A glutamate on a loop of a bacterial MaoC-like domain-containing protein marks this site, with a glycine just before it and threonine-rich strands alongside. The binder is an antibody Fv. All structures and effects on binding described here are computed, not measured.

Target: MDRYWDDLRVGECWTSAPFTVSAEEIVAFGRAYDPQPMHTDPAAAARGRFGGLIASGWHVAALAMRAFVGAKPFGDTPLLGIGVDELRWLKPVRPGDELTVRREVIELKRSESKPDRGMVRTRGTVTDGSGETVMTVEVLTQMPLRPTGP

Starting design: VH: EVQLVQSGAEVKKPGASVKVSCKASGYKLYYMNIHWVRQAPGQGLEWIGGIIISMDTTKYRQKFQGRVTMTADTSTSTVYMELSSLRSEDTAVYYCARVYRNLYDGLFIDALYVWGQGTLVTVSS VL: DVQVTQSPSSLSASVGDRVTITCRSSQSVKTPGGRITFSWYLHKPGKAPQLLIYEVSNRLSGVPDRFSGSGSGTDFTLTISSLQPEDFATYYCMQRYKMSITFGQGTKVEIK

Backbone model:
């Protein structure tokens, strides 16, 4: 299904189905990208200030992106990531935590220099099963307008 | 320093509504869940409901469903709880409260650590 | 809905006494990730409630060592090992489950 910039509306939102992350996934990501003991070594993490293994904040961001890309709420039209603003990790994520992702269009701005595209600012939020916010972010994305003939 | 500052005491007649405000400081309101808890004279603490501002989502105790509305104004860092169709049993001190979070050390306490000072609402004929 | 039964509803005690307060939840309080979101509060007239213990047994910074929490499953206990004059208050347990919160009925600890 093709959606374009001009099909979006400010206030439009999408929410994922709940999902979990395993200890094995947390360790694998940590070893590859954020190899601190609290993300890679359950025994060391248990003795540390978090009292157990926690996911890297970057892993949580990646999980939110995977949920969004997999569901394609803006359709199949390629989205160019321009940047992120105000990324905050607000609560640790632990093995088995139930996470939900929400993405809301908060700003739409047509490109002034390129008539075939526009900018979409979305607010992303990840919550856990208790309803506590674990991550927030604003994502700036470039998206094409619907092609017009000829 | 993290604070929740509530509006002042209210006196209402049965059948009226009351709207209590709770102004937050320390973090952006958008990052918070705000819960409301009341205590009637001679009674225990009773949870009314809460608001997840980042998800634009509320949850109310079933007893209050249909009579309570919680809203937020992030521009003024203020949450509101409105209780309608007031009865004498609604006479209570109303508190707003939230969990503890420190962005610089990553500490999160999943319990109601920060409390407002309380707002006395009196419902009398 | 989760219900929490707290006992006793009141007790009389002297300074130096060991005090034990119990709460029982109608169902498990564990999150899907296995954490237990159960906490204890102290409440005095004219003051906001004060958090004492979070996640069953973790003492909040500044709370005296005489306060301890324990429990698992559906049964939880607050113990005051040697009651002090400032400890005469009403105590509440609180269970969190998803977005919902349930308080116990409270235990008033009075001077004998």
């Amino acid at each position: 299904m093709d959606r374009y910039w001009d099909d979006l509306r400010v206030g439009e939102c999408w929410t994922s189905a709940p999902f979990t992350v395993s200890a094995e996934e947390i360790v694998a990501f940590g070893r590859a990208y954020d190899p601190q003991p609290m993300h890679t070594d359950p025994a060391a993490a248990a003795r540390g200030r978090f009292g157990g293994l926690i996911a890297s904040g970057w892993h949580v961001a990646a999980l939110a992106m995977r949920a969004f890309v997999g569901a394609k709420p803006f359709g199949d039209t390629p989205l160019l990531g321009i940047g992120v603003d105000e990324l905050r990790w607000l609560k640790p994520v632990r093995p088995g935590d139930e996470l939900t992702v929400r993405r809301e269009v908060i700003e739409l701005k047509r490109s002034e220099s390129k008539p075939d595209r526009g900018m979409v600012r979305t607010r992303g939020t990840v919550t856990d099963g208790s309803g506590e916010t674990v991550m927030t972010v604003e994502v700036l994305t470039q998206m094409p307008l619907r092609p017009t003939g000829p | 320093e993290v604070q929740l500052v509530q509006s002042g005491a209210e006196v209402k007649k049965p059948g009226a509504s009351v709207k209590v405000s709770c102004k937050a400081s320390g973090y952006k309101l958008y990052y918070m869940n705000i819960h409301w808890v009341r205590q009637a004279p001679g009674q225990g603490l009773e949870w009314i409901g809460g608001i997840i501002i980042s998800m634009d989502t509320t949850k109310y105790r079933q007893k209050f469903q249909g009579r309570v509305t919680m809203t937020a104004d992030t521009s003024t860092s203020t949450v509101y709880m409105e209780l309608s169709s007031l009865r004498s049993e609604d006479t209570a001190v109303y508190y707003c409260a939230r969990v503890y979070r420190n962005l610089y050390d990553g500490l999160f306490i999943d319990a109601l650590y920060v409390w407002g000072q309380g707002t006395l609402v009196t419902v009398s004929s | 809905d989760v219900q929490v039964t707290q006992s006793p509803s009141s007790l009389s005690a002297s300074v130096g006494d060991r005090v034990t307060i119990t709460c029982r939840s109608s169902q498990s309080v564990k999150t899907p990730g296995g954490r237990i979101t159960f906490s204890w509060y102290l409440h005095k007239p004219g003051k906001a409630p004060q958090l004492l213990i979070y996640e069953v047994s973790n003492r909040l910074s500044g709370v005296p060592d005489r306060f301890s929490g324990s429990g698992s499953g559906t049964d939880f206990t607050l113990t005051i090992s040697s009651l002090q004059p400032e400890d005469f208050a009403t105590y509440y347990c609180m269970q969190r489950y998803k977005m919902s919160i349930t308080f116990g009925q409270g235990t008033k600890v009075e001077i004998k």

The prefixes H: and L: mark the binder's heavy and light chains, each numbered sequentially, while target residues have no prefix. At the start, the glutamate, E132, is surrounded by H:N33, H:V99, H:R101, H:F108 and L:R96.

## Step 1: Three basic residues in, one out

What happens when H:I52R, H:G106R, H:D110K and L:R96G are combined?

The variant ranks far lower than the start. It cannot be placed reliably on the target, so only the old contacts offer clues. H:D110 made a salt bridge with K91, and L:R96 made one with E132. Removing both is plausibly costly, but no single swap can be blamed.

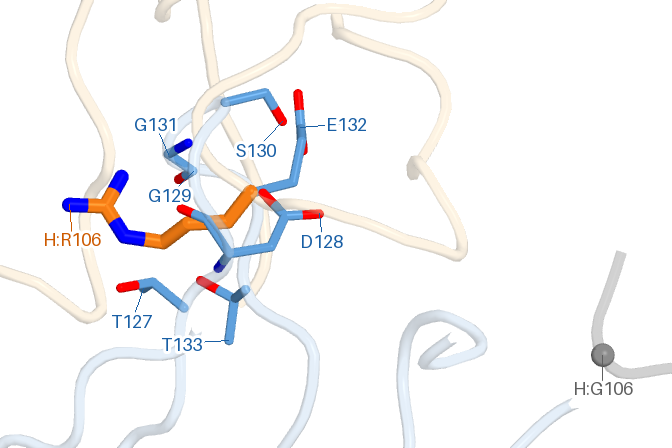
H:G106R is overlaid on the earlier pose with target residues T127 to T133, the old side chain in gray, the new in orange and the target in blue. Each close-up shows one of several predicted models, with close polar atoms joined by dashes; only those that persist from model to model count as bonds in the text.

## Step 2: An acid in CDR-H1

How does H:Y31E fare?

Predicted affinity rises, and the swap is kept. The tyrosine lay against R88, L90 and T136, whereas glutamate retains only L90. Elsewhere, H:S54 gains a backbone hydrogen bond to T125, H:Y30 loses its bond to T125, and H:R101 loses its salt bridge with E132. An acid may suit nearby R88, but the contacts do not clearly explain the gain.

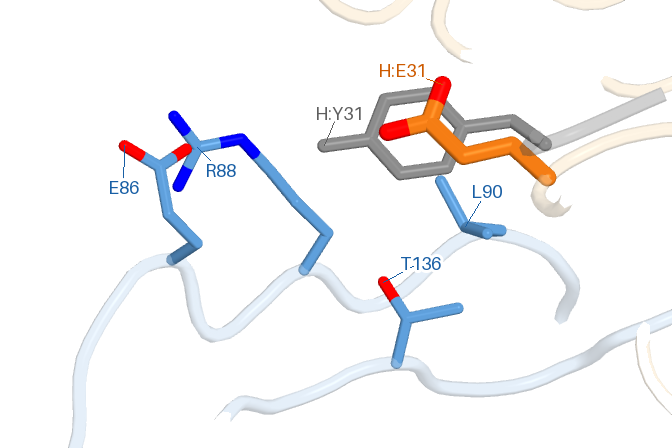
H:Y31E is shown with target residues E86, R88, L90 and T136.

## Step 3: Two methionines

What do H:D105M and H:F108M do in CDR-H3?

They are predicted to diminish binding greatly, and no dependable pose emerges. H:D105 bonded to R49 through its backbone, while H:F108 rested on K91 and E132. Flexible methionines may support this loop less well.

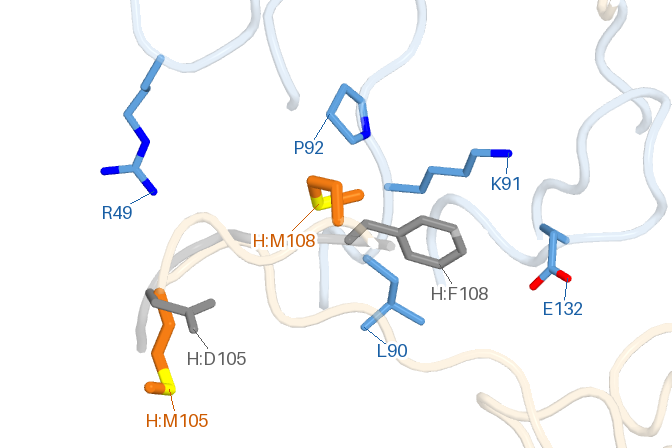
H:D105M and H:F108M appear with target residues R49, K91 and E132.

## Step 4: A smaller side chain

What about H:F108V alone?

It scores far below the best design so far. Valine still touches K91 but no longer reaches E132, and new packing by H:N33 on E132 and H:L103 on L90 does not compensate. In this version of CDR-H3, the ring's reach seems to matter.

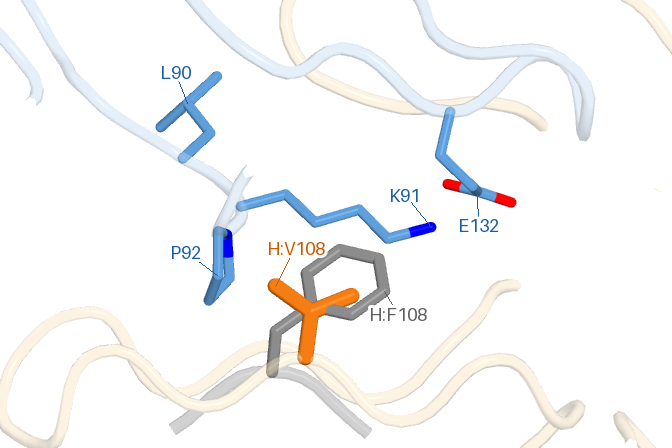
H:F108V is drawn with target residues L90, K91, P92 and E132.

## Step 5: A longer acid

How does H:D105E compare?

It ranks lower. The backbone hydrogen bond to R49 survives and H:L103 gains contact with L90, so the contacts leave the decline unexplained.

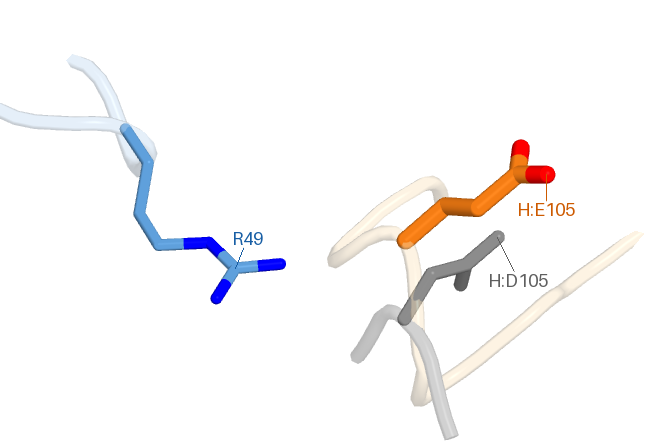
H:D105E is shown with target residue R49.

## Step 6: Histidine in CDR-H2

What follows from H:I52H?

Predicted affinity falls steeply, and the binder's position becomes uncertain. Isoleucine sat against G131. Because glycine has no side chain, its partner approaches the target backbone directly, which may leave little room for a polar ring.

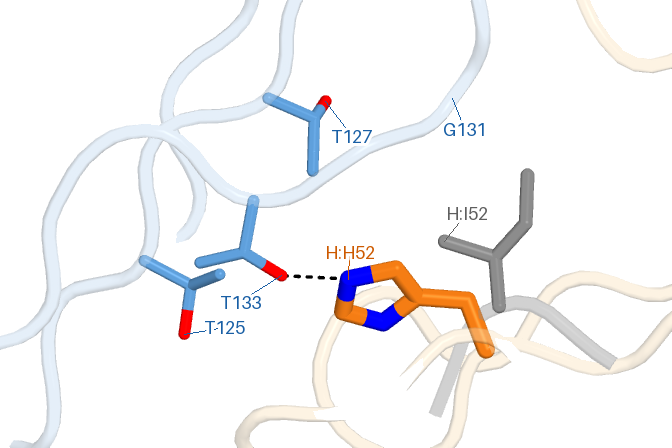
H:I52H appears with target residues T125, T127, G131 and T133.

## Step 7: Changes in three loops

Where do H:I52K, H:S54T, H:D105W and L:G33Y leave the design?

It ranks much lower, with no trustworthy pose. The swaps alter the residue facing G131 and the serine bonded to T125 and T133. They also add large rings where H:D105 met R49 and where L:G33 skimmed R94, P95 and D97. Crowding is plausible, though its source cannot be isolated.

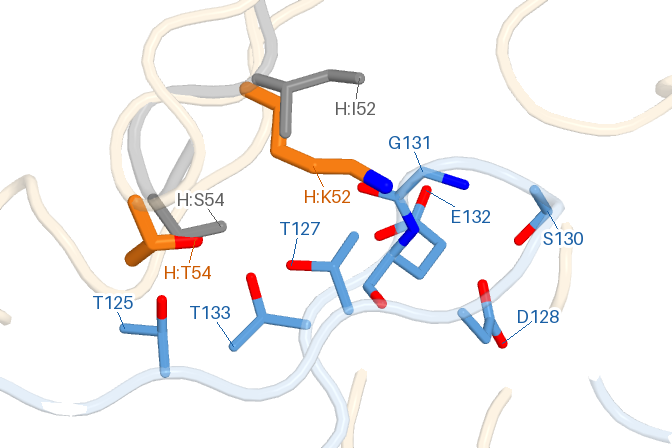
H:S54T and H:I52K are overlaid on the earlier pose with target residues T125, T127, G131 and T133.

## Step 8: One swap per chain

What is the effect of H:M55Q with L:K98H?

The pair is predicted to diminish binding. Methionine spanned T100, R102 and T127 on the strands, but glutamine touches only T127. In CDR-L3, histidine adds a hydrogen bond to the G129 backbone, which lysine only grazed. The lost packing probably outweighs that bond.

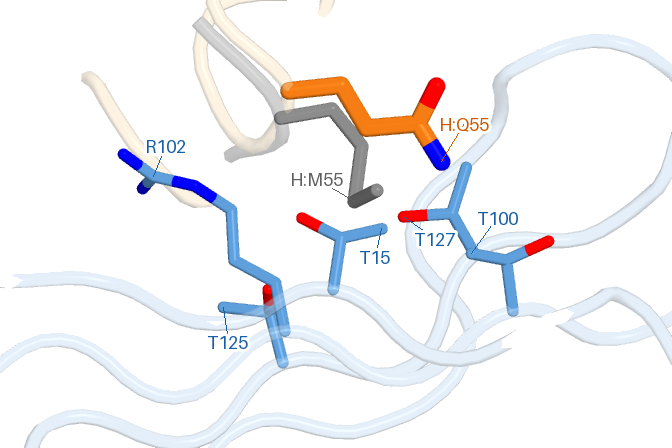
H:M55Q is drawn with target residues T100, R102, T125 and T127.

## Step 9: Amide to hydroxyl

Which way does H:N33T move the prediction?

Predicted affinity rises, making this the best design so far. In CDR-H1, threonine preserves asparagine's hydrogen bond to the G131 backbone, while L:R96 shifts its packing from E132 to S130. A less flexible side chain may make the same bond at lower cost.

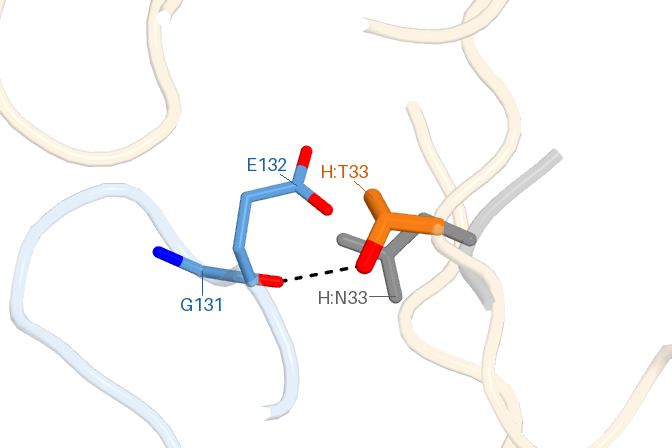
H:N33T is shown with target residues G131 and E132.

## Step 10: An indole and an acid

How do H:T33W and H:M55D perform together?

They score far below the best design so far, and the complex cannot be modelled with confidence. Tryptophan replaces the small hydrogen-bond donor at G131, and aspartate is short and charged where methionine stretched across the strands. Either could be responsible.

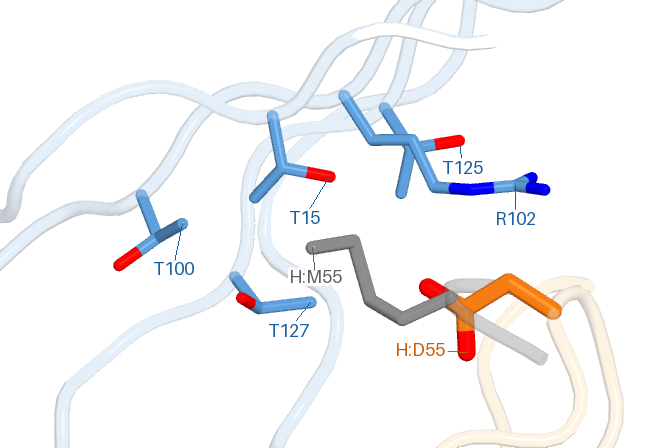
H:M55D is overlaid on the earlier pose with target residues T100, R102, T125 and T127.

## Step 11: Two positions in CDR-H1

What happens with H:E31Y and H:H35R?

The variant ranks higher, and both swaps carry forward. Histidine scarcely reached E132, whereas H:R35 forms a salt bridge with it and bonds to the S130 backbone, two interactions that L:R96 gives up. H:R101 regains its bridge to E132 and its bonds to the L90 and T133 backbones.

Tyrosine keeps L90 and adds T136, sacrificing a salt bridge with R88 that H:E31 has by now acquired. Since the opposite swap helped in step 2, arginine is the likelier contributor, though it is not tested alone.

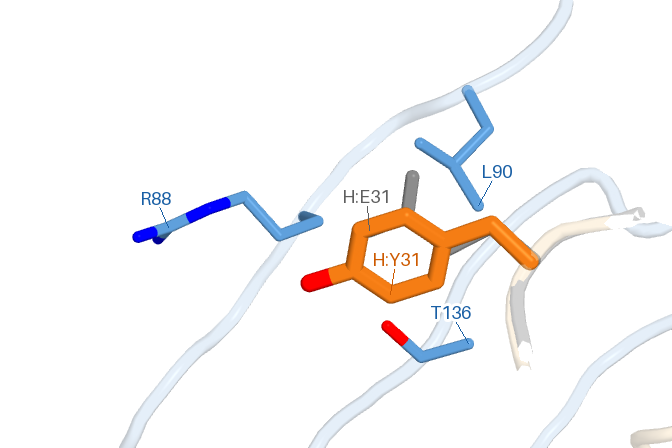
H:E31Y appears with target residues R88, L90 and T136.

## Step 12: Charge reversal

What does L:R35D do in CDR-L1?

Predicted affinity falls. The arginine lay against R94 despite their like charges, and the shorter aspartate hardly reaches it. Here packing appears to be worth more than a complementary charge.

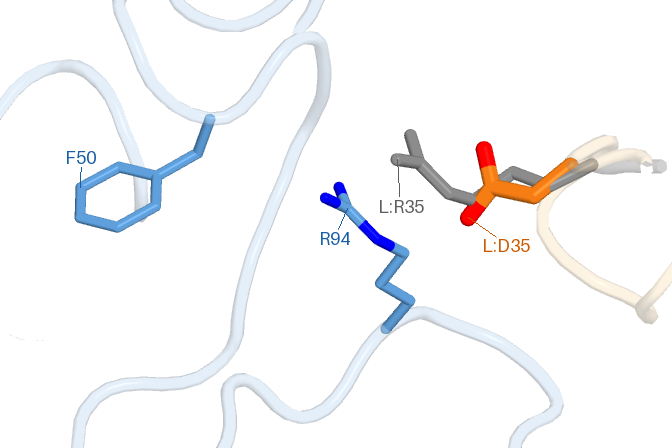
L:R35D is drawn with target residues F50 and R94.

## Step 13: Tyrosine in CDR-H2

Where does H:I52Y rank?

It ranks far lower. Tyrosine still rests on G131, so no lost contact accounts for this. Together with step 6, the result suggests that a ring fits this spot less well than a branched aliphatic chain.

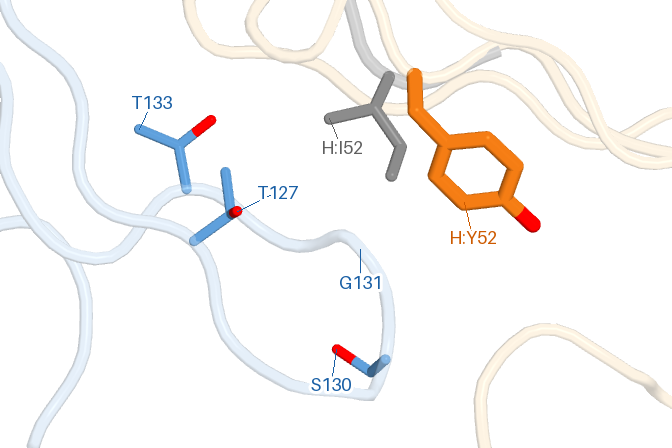
H:I52Y is shown with target residues T127, S130, G131 and T133.

## Step 14: Swaps across the interface

What comes of H:S54L, H:V99K, H:R101H and L:R35Y?

The set is predicted to diminish binding sharply and yields no reliable pose. It removes the serine hydroxyl at T133, changes two heavy-chain partners of E132 and replaces the arginine against R94. Their effects cannot be separated.

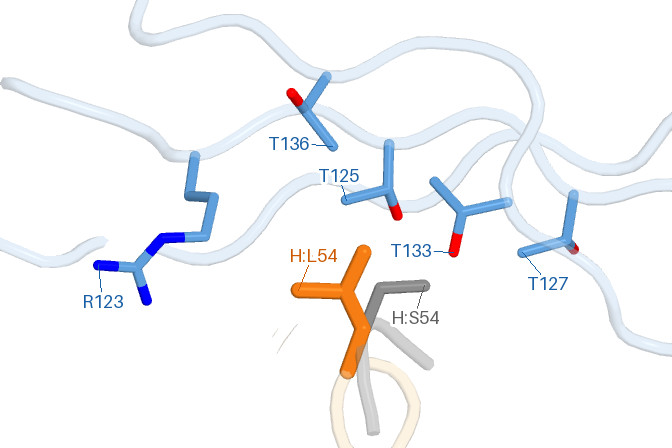
H:S54L appears with target residues T125, T127 and T133.

## Step 15: Serine to phenylalanine

How does H:S54F fare by itself?

Predicted affinity falls a long way. The ring contacts R102 and T125, but the hydrogen bonds to T125 and T133 disappear. H:Y30 also loses T136 and H:M55 loses T100, suggesting that the bulk displaces its neighbours.

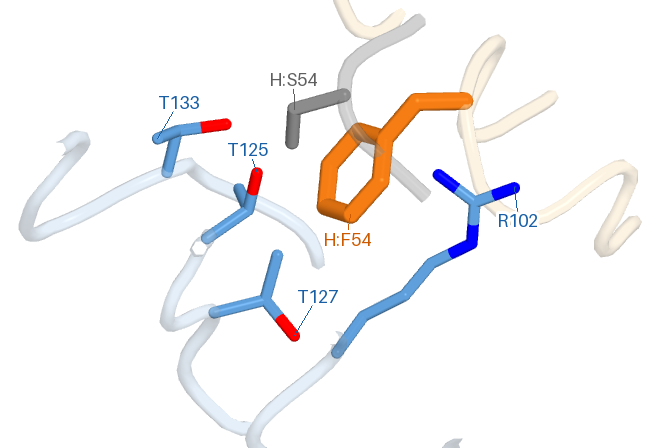
H:S54F is drawn with target residues R102, T125, T127 and T133.

## Step 16: Nonpolar replacements

What results from H:Y30F, H:R101M, H:F108V and L:T37L?

Together they are predicted to boost binding, and all are kept. H:F30 holds the tyrosine's contacts with R123 and T136. H:M101 gives up arginine's interactions with L90, E132 and T133 to lie against K91. H:V108 meets P92 instead of K91 and E132, and L:L37 brushes S130, where threonine had no steady contact.

Elsewhere, H:L103 gains packing with L90 and H:S54 with T133, and L:G33 bonds backbone to backbone with G96, while light-chain packing on R94, G96 and S130 is lost. H:F108V scored far below its parent in step 4, so its effect may depend on its neighbours. No one swap can take the credit.

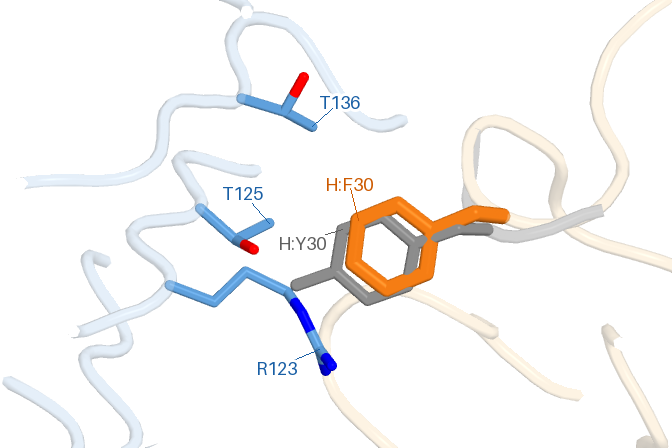
H:Y30F is shown with target residues R123, T125 and T136.

## What the target wants

The step 16 design is the best overall and ranks far higher than the start. It carries H:Y30F, H:N33T, H:H35R, H:R101M, H:F108V and L:T37L.

Final design: VH: EVQLVQSGAEVKKPGASVKVSCKASGYKLFYMTIRWVRQAPGQGLEWIGGIIISMDTTKYRQKFQGRVTMTADTSTSTVYMELSSLRSEDTAVYYCARVYMNLYDGLVIDALYVWGQGTLVTVSS VL: DVQVTQSPSSLSASVGDRVTITCRSSQSVKTPGGRILFSWYLHKPGKAPQLLIYEVSNRLSGVPDRFSGSGSGTDFTLTISSLQPEDFATYYCMQRYKMSITFGQGTKVEIK

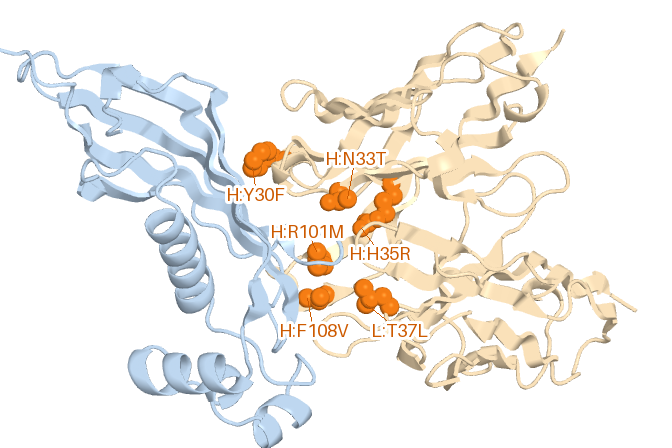
The final complex shows the target in pale blue and the binder in pale orange, with side chains that differ from the start as orange spheres.

The predictions favor a binder that encloses the loop from S130 to E132. Arginines at H:35 and L:96 pair with E132 and H:V99 rests against it, while G131 takes a small hydrogen-bond donor at H:33 and isoleucine at H:52. On the strands, they favor a small hydroxyl at H:54, a long nonpolar chain at H:55 and an aromatic ring at H:30. Along L90 to P92, the top design combines packing from H:Y31, H:M101, H:L103 and H:V108 with an acid at H:110 for K91.

They disfavor rings at H:52 or H:54, a longer acid at H:105 and aspartate at L:35. Polar replacements at H:55 also look unfavorable, though they appear only alongside other swaps. Shrinking H:108 is favored only as part of a wider set of changes.